An aspartate sits in a short loop between a strand and a helix of the target, a PqqD family protein from the Bacillus cereus group. Two loops of the starting nanobody hydrogen-bond to it. All structures and binding outcomes here are computational predictions, and none has been measured.

Target sequence: METKYIKNKDVIFTKIESEAVLLDGKGGTYFGLDDVGTFIWNKIEEEMNFNQILEQMLNEYQIEPDSVKQVRVEVTNFIEELERKSLVHRVENND

Starting nanobody: QVQLQESGGGLVQPGGSLRLSCAASGTFSRLGKLGWYRQAPGKERELVASINLLGRTNYAESVEGRFTISRDNVKNTLYLQMNSLKPEDTAMYYCRDGPFGSWGQGTQVTVSS

The predicted pose of the binder on its target:
Amino acid sequence: METKYIKNKDVIFTKIESEAVLLDGKGGTYFGLDDVGTFIWNKIEEEMNFNQILEQMLNEYQIEPDSVKQVRVEVTNFIEELERKSLVHRVENND
Amino acid sequence: QVQLQESGGGLVQPGGSLRLSCAASGTFSRLGKLGWYRQAPGKERELVASINLLGRTNYAESVEGRFTISRDNVKNTLYLQMNSLKPEDTAMYYCRDGPFGSWGQGTQVTVSS
């Protein structure tokens, strides 16, 4: 099952060079993204599923094969944190 | 709001070492880079070291080769290993969780003979 995450509609994204700010329009809370987080957010906005996002990460950052498992963990943790902050929501990849 | 607790500062002689720790009351946000900053009396706060989501690090030129930033995601703690300390490293040191994170109380590092 390929998990997909969709940005919540009230989230405002502002890019500042390679980093970004997310504004939760409902709560008025700001969240900062570093360069890697901003890259991942852009792929979520492109509606990529998790495996597609990971593949983009591996190529963009030229991740060595023996680091792929750790990168998968970090990407997972980041996206789950976005979900905990109500910035994205999970959808089943069965439609 | 996450509460940050810096520790590990103190008085040390030139050439000495200290290891700073930053513990959060909750999980680091993991949305932005984690960083150590310092502020000497009469100066602006400056970035000392940062670490991003992929564990890639960046250092101020004045500390490169002497300081090492690291994090332990299990203990939810950020570290700064400071070697070959110089009098100009004397400052209050702060950790920060992302570009909008709150500042902690800081920990004083004093390098003096």

Numbering runs sequentially along each chain, without an antibody scheme. The aspartate is target D34, and residues not marked as the target's belong to the binder. Each variant is compared with the parent sequence, the best design up to that point.

## Variant 1: N52G and L53F

In CDR2, N52 grazes target D34, D35 and V36, while L53 lies against target V36 and F78 and bonds to D34 through its backbone. The variant scores below the parent sequence. No reliable pose emerges, and either the flexible glycine or the larger ring could be responsible.

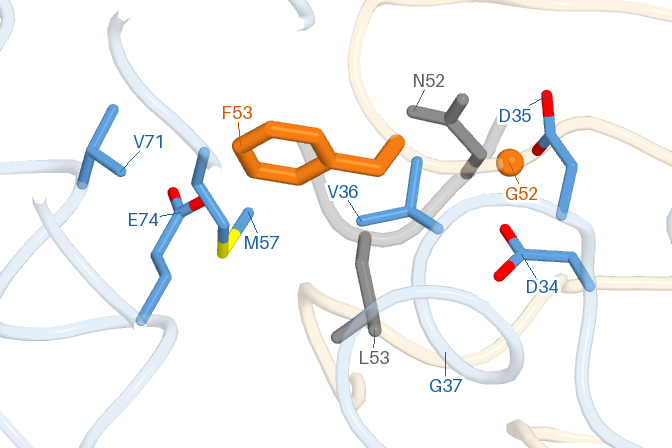
N52G and L53F near target D34, V36 and E74, with old side chains gray, new ones orange and target residues blue. In every panel, a dashed line is a polar contact in that particular model; some don't hold up in repeat predictions, and the text doesn't count them.

## Variant 2: L53Y

The same leucine, resting on target V36 and F78, now changes alone. Tyrosine scores below it. The placement is again uncertain, suggesting that this parent accommodates a ring here poorly.

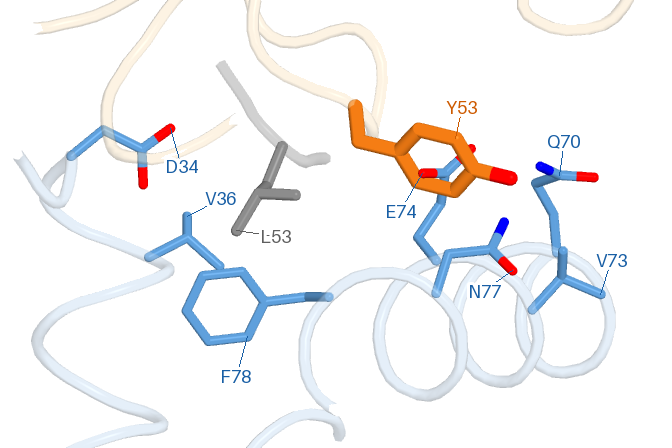
L53Y laid onto the earlier pose, near target D34, V36 and F78.

## Variant 3: L31F and P99R

L31 in CDR1 nestles among target F31, L33, F78, E81, L82 and K85, with a backbone bond to D34. P99 in CDR3 touches target G32. Together the changes score above the parent sequence and are kept.

The new phenylalanine retains those contacts and adds target L87. R99 forms a salt bridge with target E19, although R30 loses its own with target E74. Fuller hydrophobic packing and the new charge pair may both help.

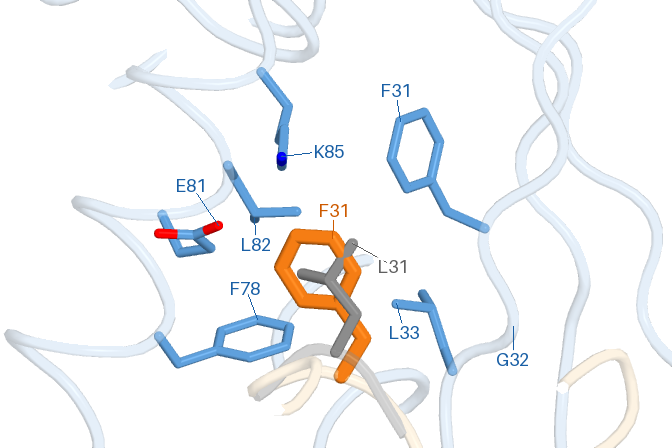
L31F among target F31, L33, F78 and L82.

## Variant 4: F31N and G32Q

Binder F31 fills the hydrophobic patch around target F78, and binder G32 brushes target G32 and D34. This pair scores far below the parent, with no dependable pose. A small amide probably cannot replace the ring, and glutamine may crowd the neighboring backbone.

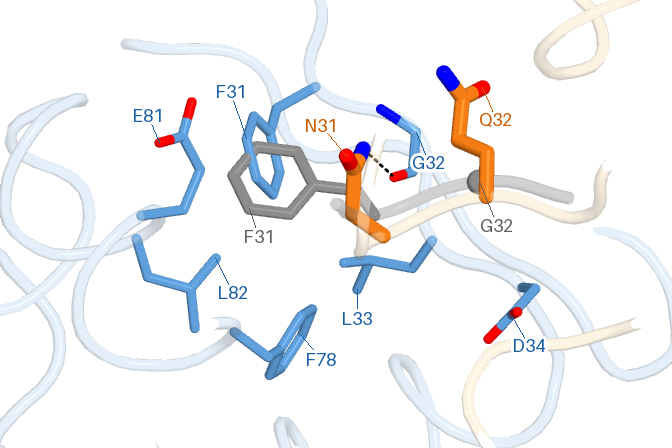
F31N and G32Q beside target G32, D34 and F78.

## Variant 5: K33P

K33 in CDR1 pairs with target E19 and leans on target D34. Proline scores above lysine and enters the parent sequence.

P33 lies against target E19, G32 and L33, and the pose shifts. Binder F31 leaves target F31 and L33 and reaches V36, while R30 regains its salt bridge with target E74. Proline restricts the backbone, which may hold CDR1 in a shape worth more than the lost charge pair.

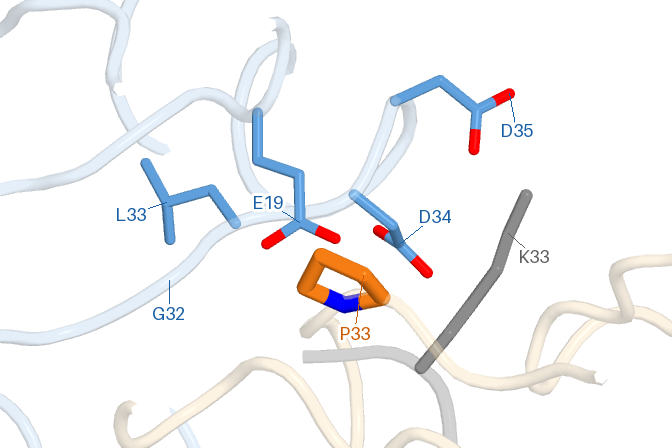
K33P next to target E19, G32 and L33.

## Variant 6: L53E and F100S

L53 now rests on target E74, and F100 in CDR3 only skims target Y30 and K85. The combination scores above the parent and is carried forward.

E53 makes a backbone bond to target D34, but puts its negative charge near both D34 and E74. S100 has no lasting contact. Elsewhere, N52 settles on target D34 and D35, and R99 bonds to the backbone of target G32. These gains may outweigh the repulsion, so the result does not show that glutamate itself helps.

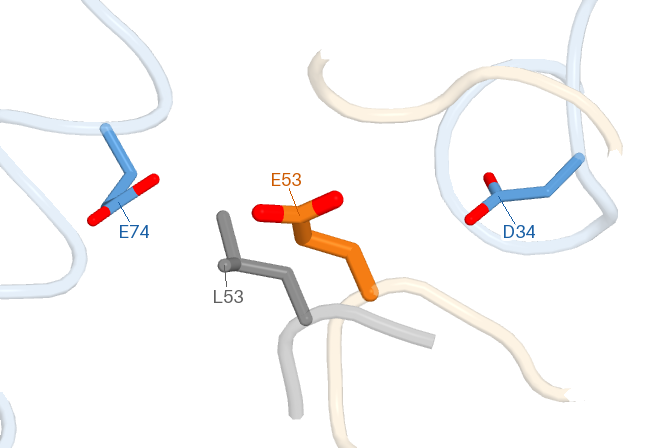
L53E near target D34 and E74.

## Variant 7: P33V

P33 sits against target E19, G32 and L33. With valine, the design scores below the parent. V33 loses target L33, though it and G98 both gain backbone bonds to target G32. Proline's rigidity may matter more than the added bonds.

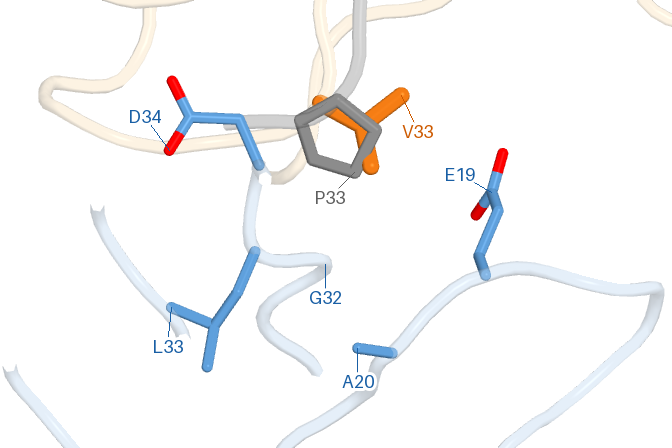
P33V beside target E19, G32 and L33.

## Variant 8: E53F, N58K and G101A

E53 lies near the acidic target D34 and E74, N58 in CDR2 has no persistent partner, and G101 in CDR3 grazes target Y30. The variant scores above the parent sequence and replaces it.

F53 keeps the backbone bond and rests on target E74, K58 brushes target D35, and A101 meets target Y30. Framework R45 gains a salt bridge with target E17, and G98 a backbone bond with target G32. Relief of charge repulsion plausibly contributes, but no change is isolated. Phenylalanine at 53 also appeared in variant 1, with another parent and without N52, so context seems to matter.

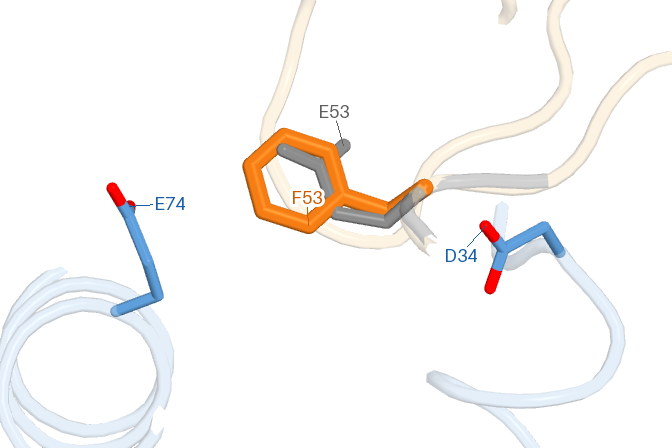
E53F beside target D34 and E74.

## Variant 9: R30E and F31W

R30 in CDR1 pairs with target E74 and touches N77 and F78. Binder F31 now lies among target V36, G37, I40, E74, V75 and F78. The result is a score far below the parent's.

E30 finds no stable partner, and W31 sits by target F31, N77, F78 and E81 in a shifted pose. Framework Y37 and R45 lose target E19 and E17, respectively. The reversed charge is probably repelled, and tryptophan may be too large for the pocket.

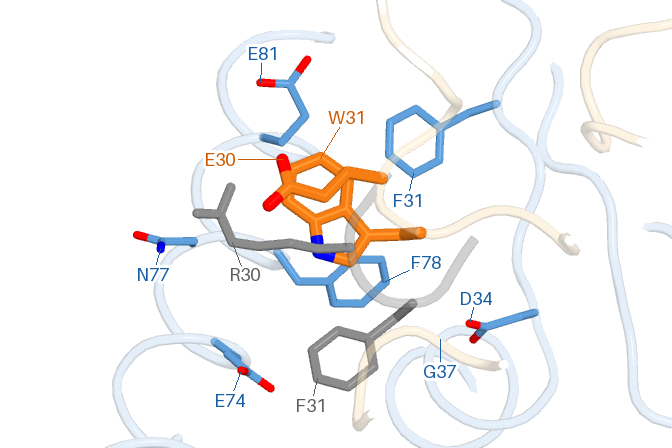
R30E and F31W near target E74, N77 and F78.

## Variant 10: P33L and F53P

P33 contacts target E19, G32 and L33, while F53 touches target E74 and bonds to D34. The design scores far below the parent.

Leucine gains a backbone bond with target G32. P53 has no amide hydrogen to donate and loses the bond to target D34, and N52 loses its bond to target D35. Moving proline between the loops may both loosen CDR1 and distort CDR2.

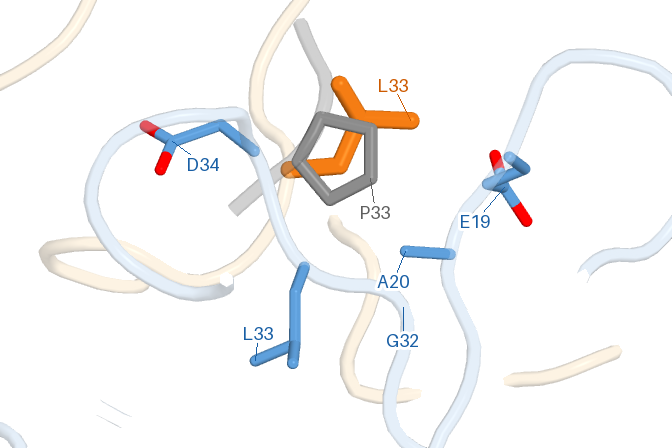
P33L near target E19, G32 and D34.

## Variant 11: R30M, K58N and G98N

R30 holds target E74, K58 just reaches target D35, and G98 in CDR3 bonds to the backbone of target G32. This set scores far below the parent and cannot be placed with confidence. Methionine cannot form the salt bridge, and a side chain at 98 may obstruct the close backbone approach.

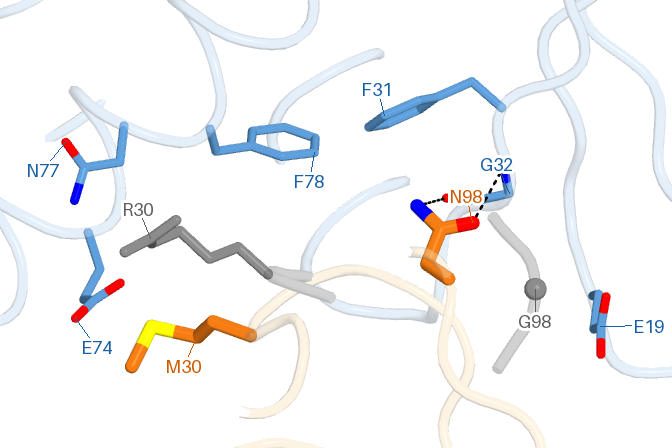
R30M and G98N with target G32, E74 and F78.

## Variant 12: F31V and G98S

Binder F31 occupies the pocket between target V36 and F78, and G98 pairs with target G32. Scoring far below the parent, the variant has no trustworthy pose. Valine is probably too short to fill the pocket, though serine may share the blame.

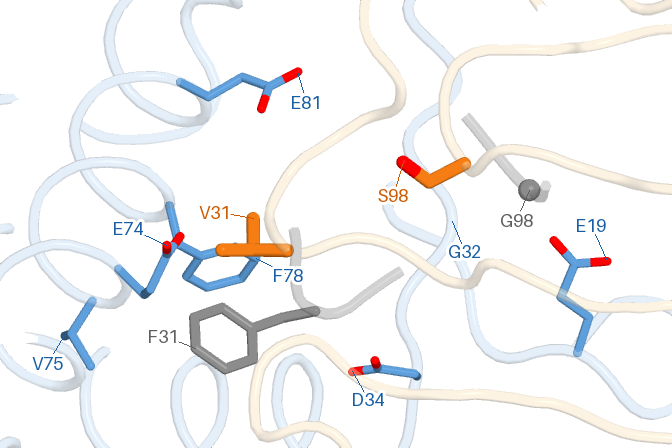
F31V and G98S near target G32, V75 and F78.

## Variant 13: R30K and S100V

R30 spans target E74, N77 and F78, while S100 hardly reaches target Y30. The pair scores below the parent. K30 preserves the salt bridge but loses the other two contacts, and V100 has no steady partner. Arginine's broad, flat tip may supply packing as well as charge.

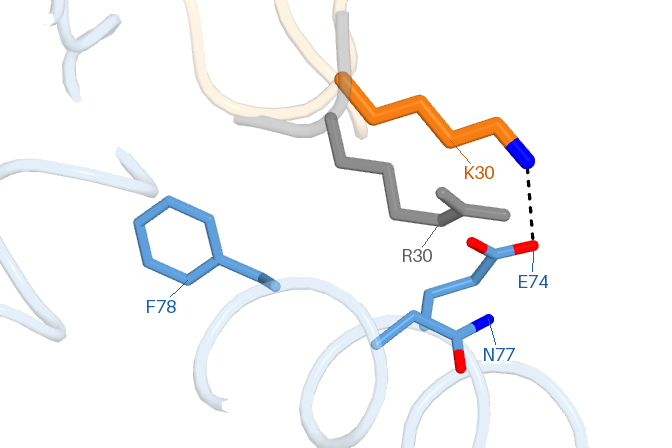
R30K beside target E74, N77 and F78.

## Variant 14: F31R and R99G

Binder F31 fills its pocket, and R99 touches target F31, bonds to G32 and now pairs with E81. Replacing both gives a design that scores far below the parent.

R31 pairs with target E74 but loses target V36, I40 and V75, and G99 makes only a backbone bond to target G32. The new salt bridge apparently cannot repay the lost packing and the lost pairing with target E81.

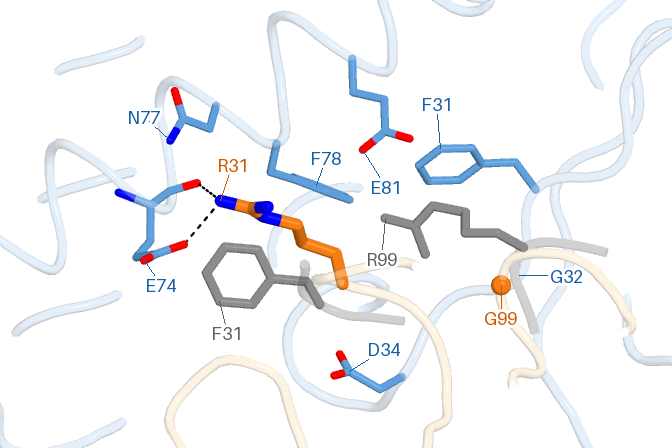
F31R and R99G with target G32, E74, F78 and E81.

## Variant 15: F31Y

This change adds only a hydroxyl to the ring enclosed by target V36, I40, V75 and F78. Tyrosine scores below phenylalanine.

The pose shifts, placing Y31 against target F31, F78 and E81, and R30 loses packing on target E74 and N77. The pocket probably lacks room or a bonding partner for the hydroxyl.

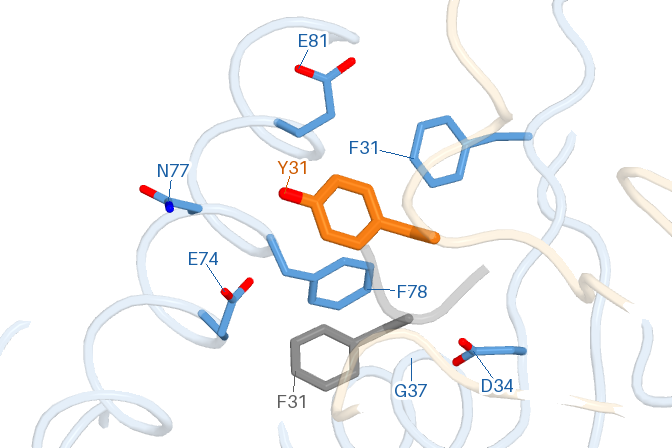
F31Y near target G37, F78 and E81.

## Variant 16: S100I

S100 makes only glancing contact with target Y30. Isoleucine scores far below serine. It gains no lasting contact, and neighboring R99 loses its bond to target G32. A branched side chain may disturb CDR3, but the contacts do not explain so large a drop.

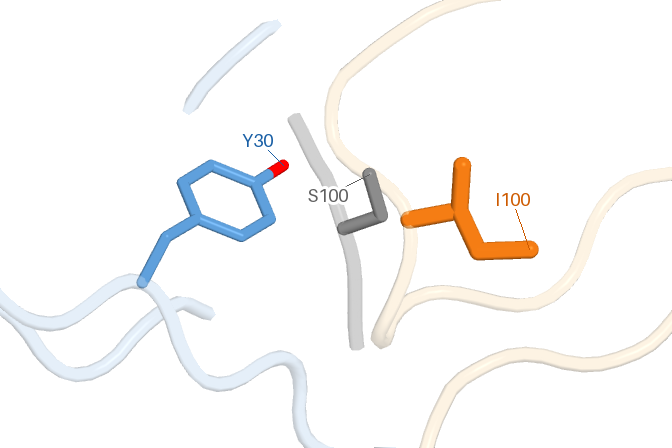
S100I near target Y30.

## Variant 17: P33V

Valine is tried again in the current parent, where P33 still meets target E19, G32 and L33. It scores below proline. V33 keeps all three contacts and adds a backbone bond, yet R99 loses its bonds to target G32 and E81. Proline may therefore help position the neighboring loop too.

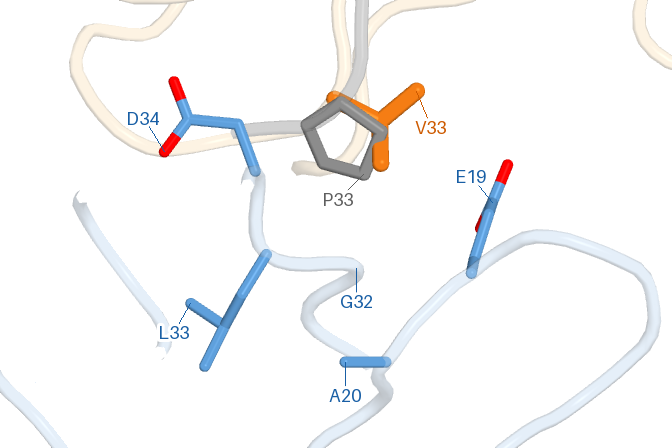
P33V against target E19, G32 and L33.

## Variant 18: P33N and G98D

P33 and G98 both meet target G32, by packing and by a backbone bond, respectively. The variant scores below the parent.

N33 hydrogen-bonds to target E19 and K58 pairs with it, but D98 loses the backbone bond, and Y37 and R45 let go of target E19 and E17. An added carboxylate likely suits this acidic edge poorly, on top of the loss of proline.

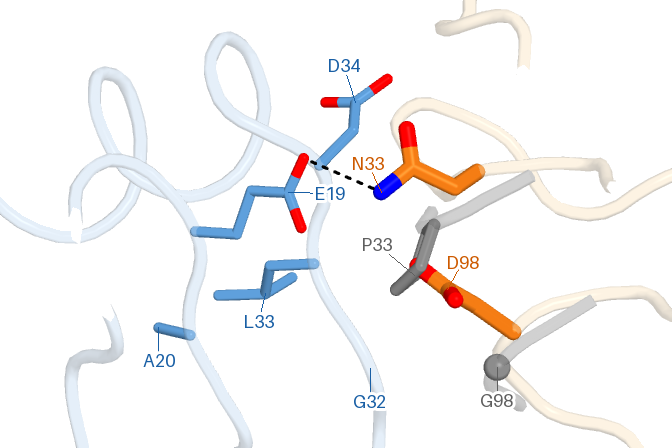
P33N and G98D near target E19, G32 and D34.

## Variant 19: F31L and L54N

Binder F31 sits in its pocket, and L54 in CDR2 covers target V36, Y61 and I63. These changes score far below the parent, and the pose is unresolved. Leucine at 31 gave a pose in the starting design, so the polar N54 on a hydrophobic patch is a suspect, though the two effects cannot be separated.

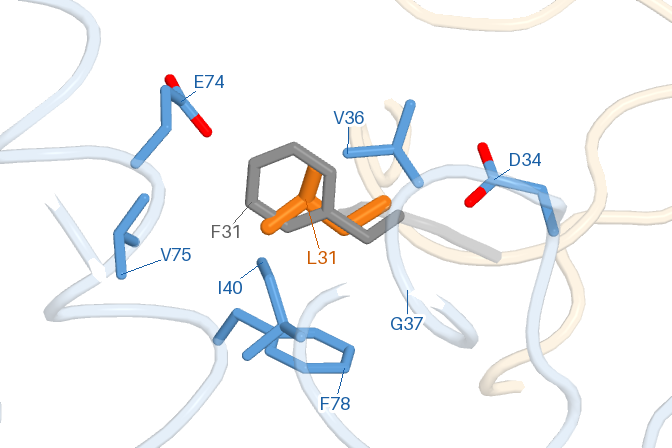
F31L among target V36, I40, V75 and F78.

## The best design and its interface

Variant 8 is the best overall. It carries L31F, K33P, L53F, N58K, P99R, F100S and G101A, scores far above the start, and has a confidently predicted interface.

Final sequence: QVQLQESGGGLVQPGGSLRLSCAASGTFSRFGPLGWYRQAPGKERELVASINFLGRTKYAESVEGRFTISRDNVKNTLYLQMNSLKPEDTAMYYCRDGRSASWGQGTQVTVSS

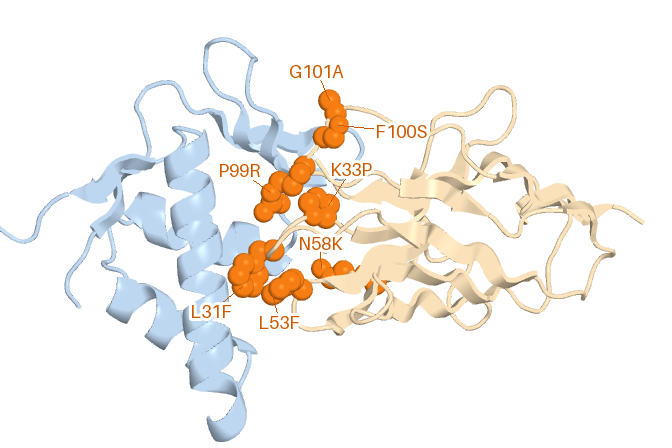
The final complex, with the target pale blue, the binder pale orange and side chains that differ from the start as orange spheres.

The predictions favor phenylalanine at binder position 31, in the pocket lined by target V36, I40, V75 and F78, with proline at 33 and leucine at 54 covering target Y61 and I63. Backbone bonds run from positions 31 and 53 to target D34 and from G98 to target G32, while N52 bonds to target D35. Position 53 does best so far with a neutral phenylalanine.

Around this core, the modelled interface matches arginines to acids: R30 to target E74, R45 to E17, R96 to E19 and R99 to E81. Framework Y37 also bonds to target E17 and E19, and A101 rests on target Y30.

The predictions argue against smaller, larger or more polar residues at 31, replacing P33, and branched side chains in place of S100. On weaker evidence from combined changes, they also disfavor acids at 30 or 98, any side chain at 98, proline at 53 and a polar residue at 54.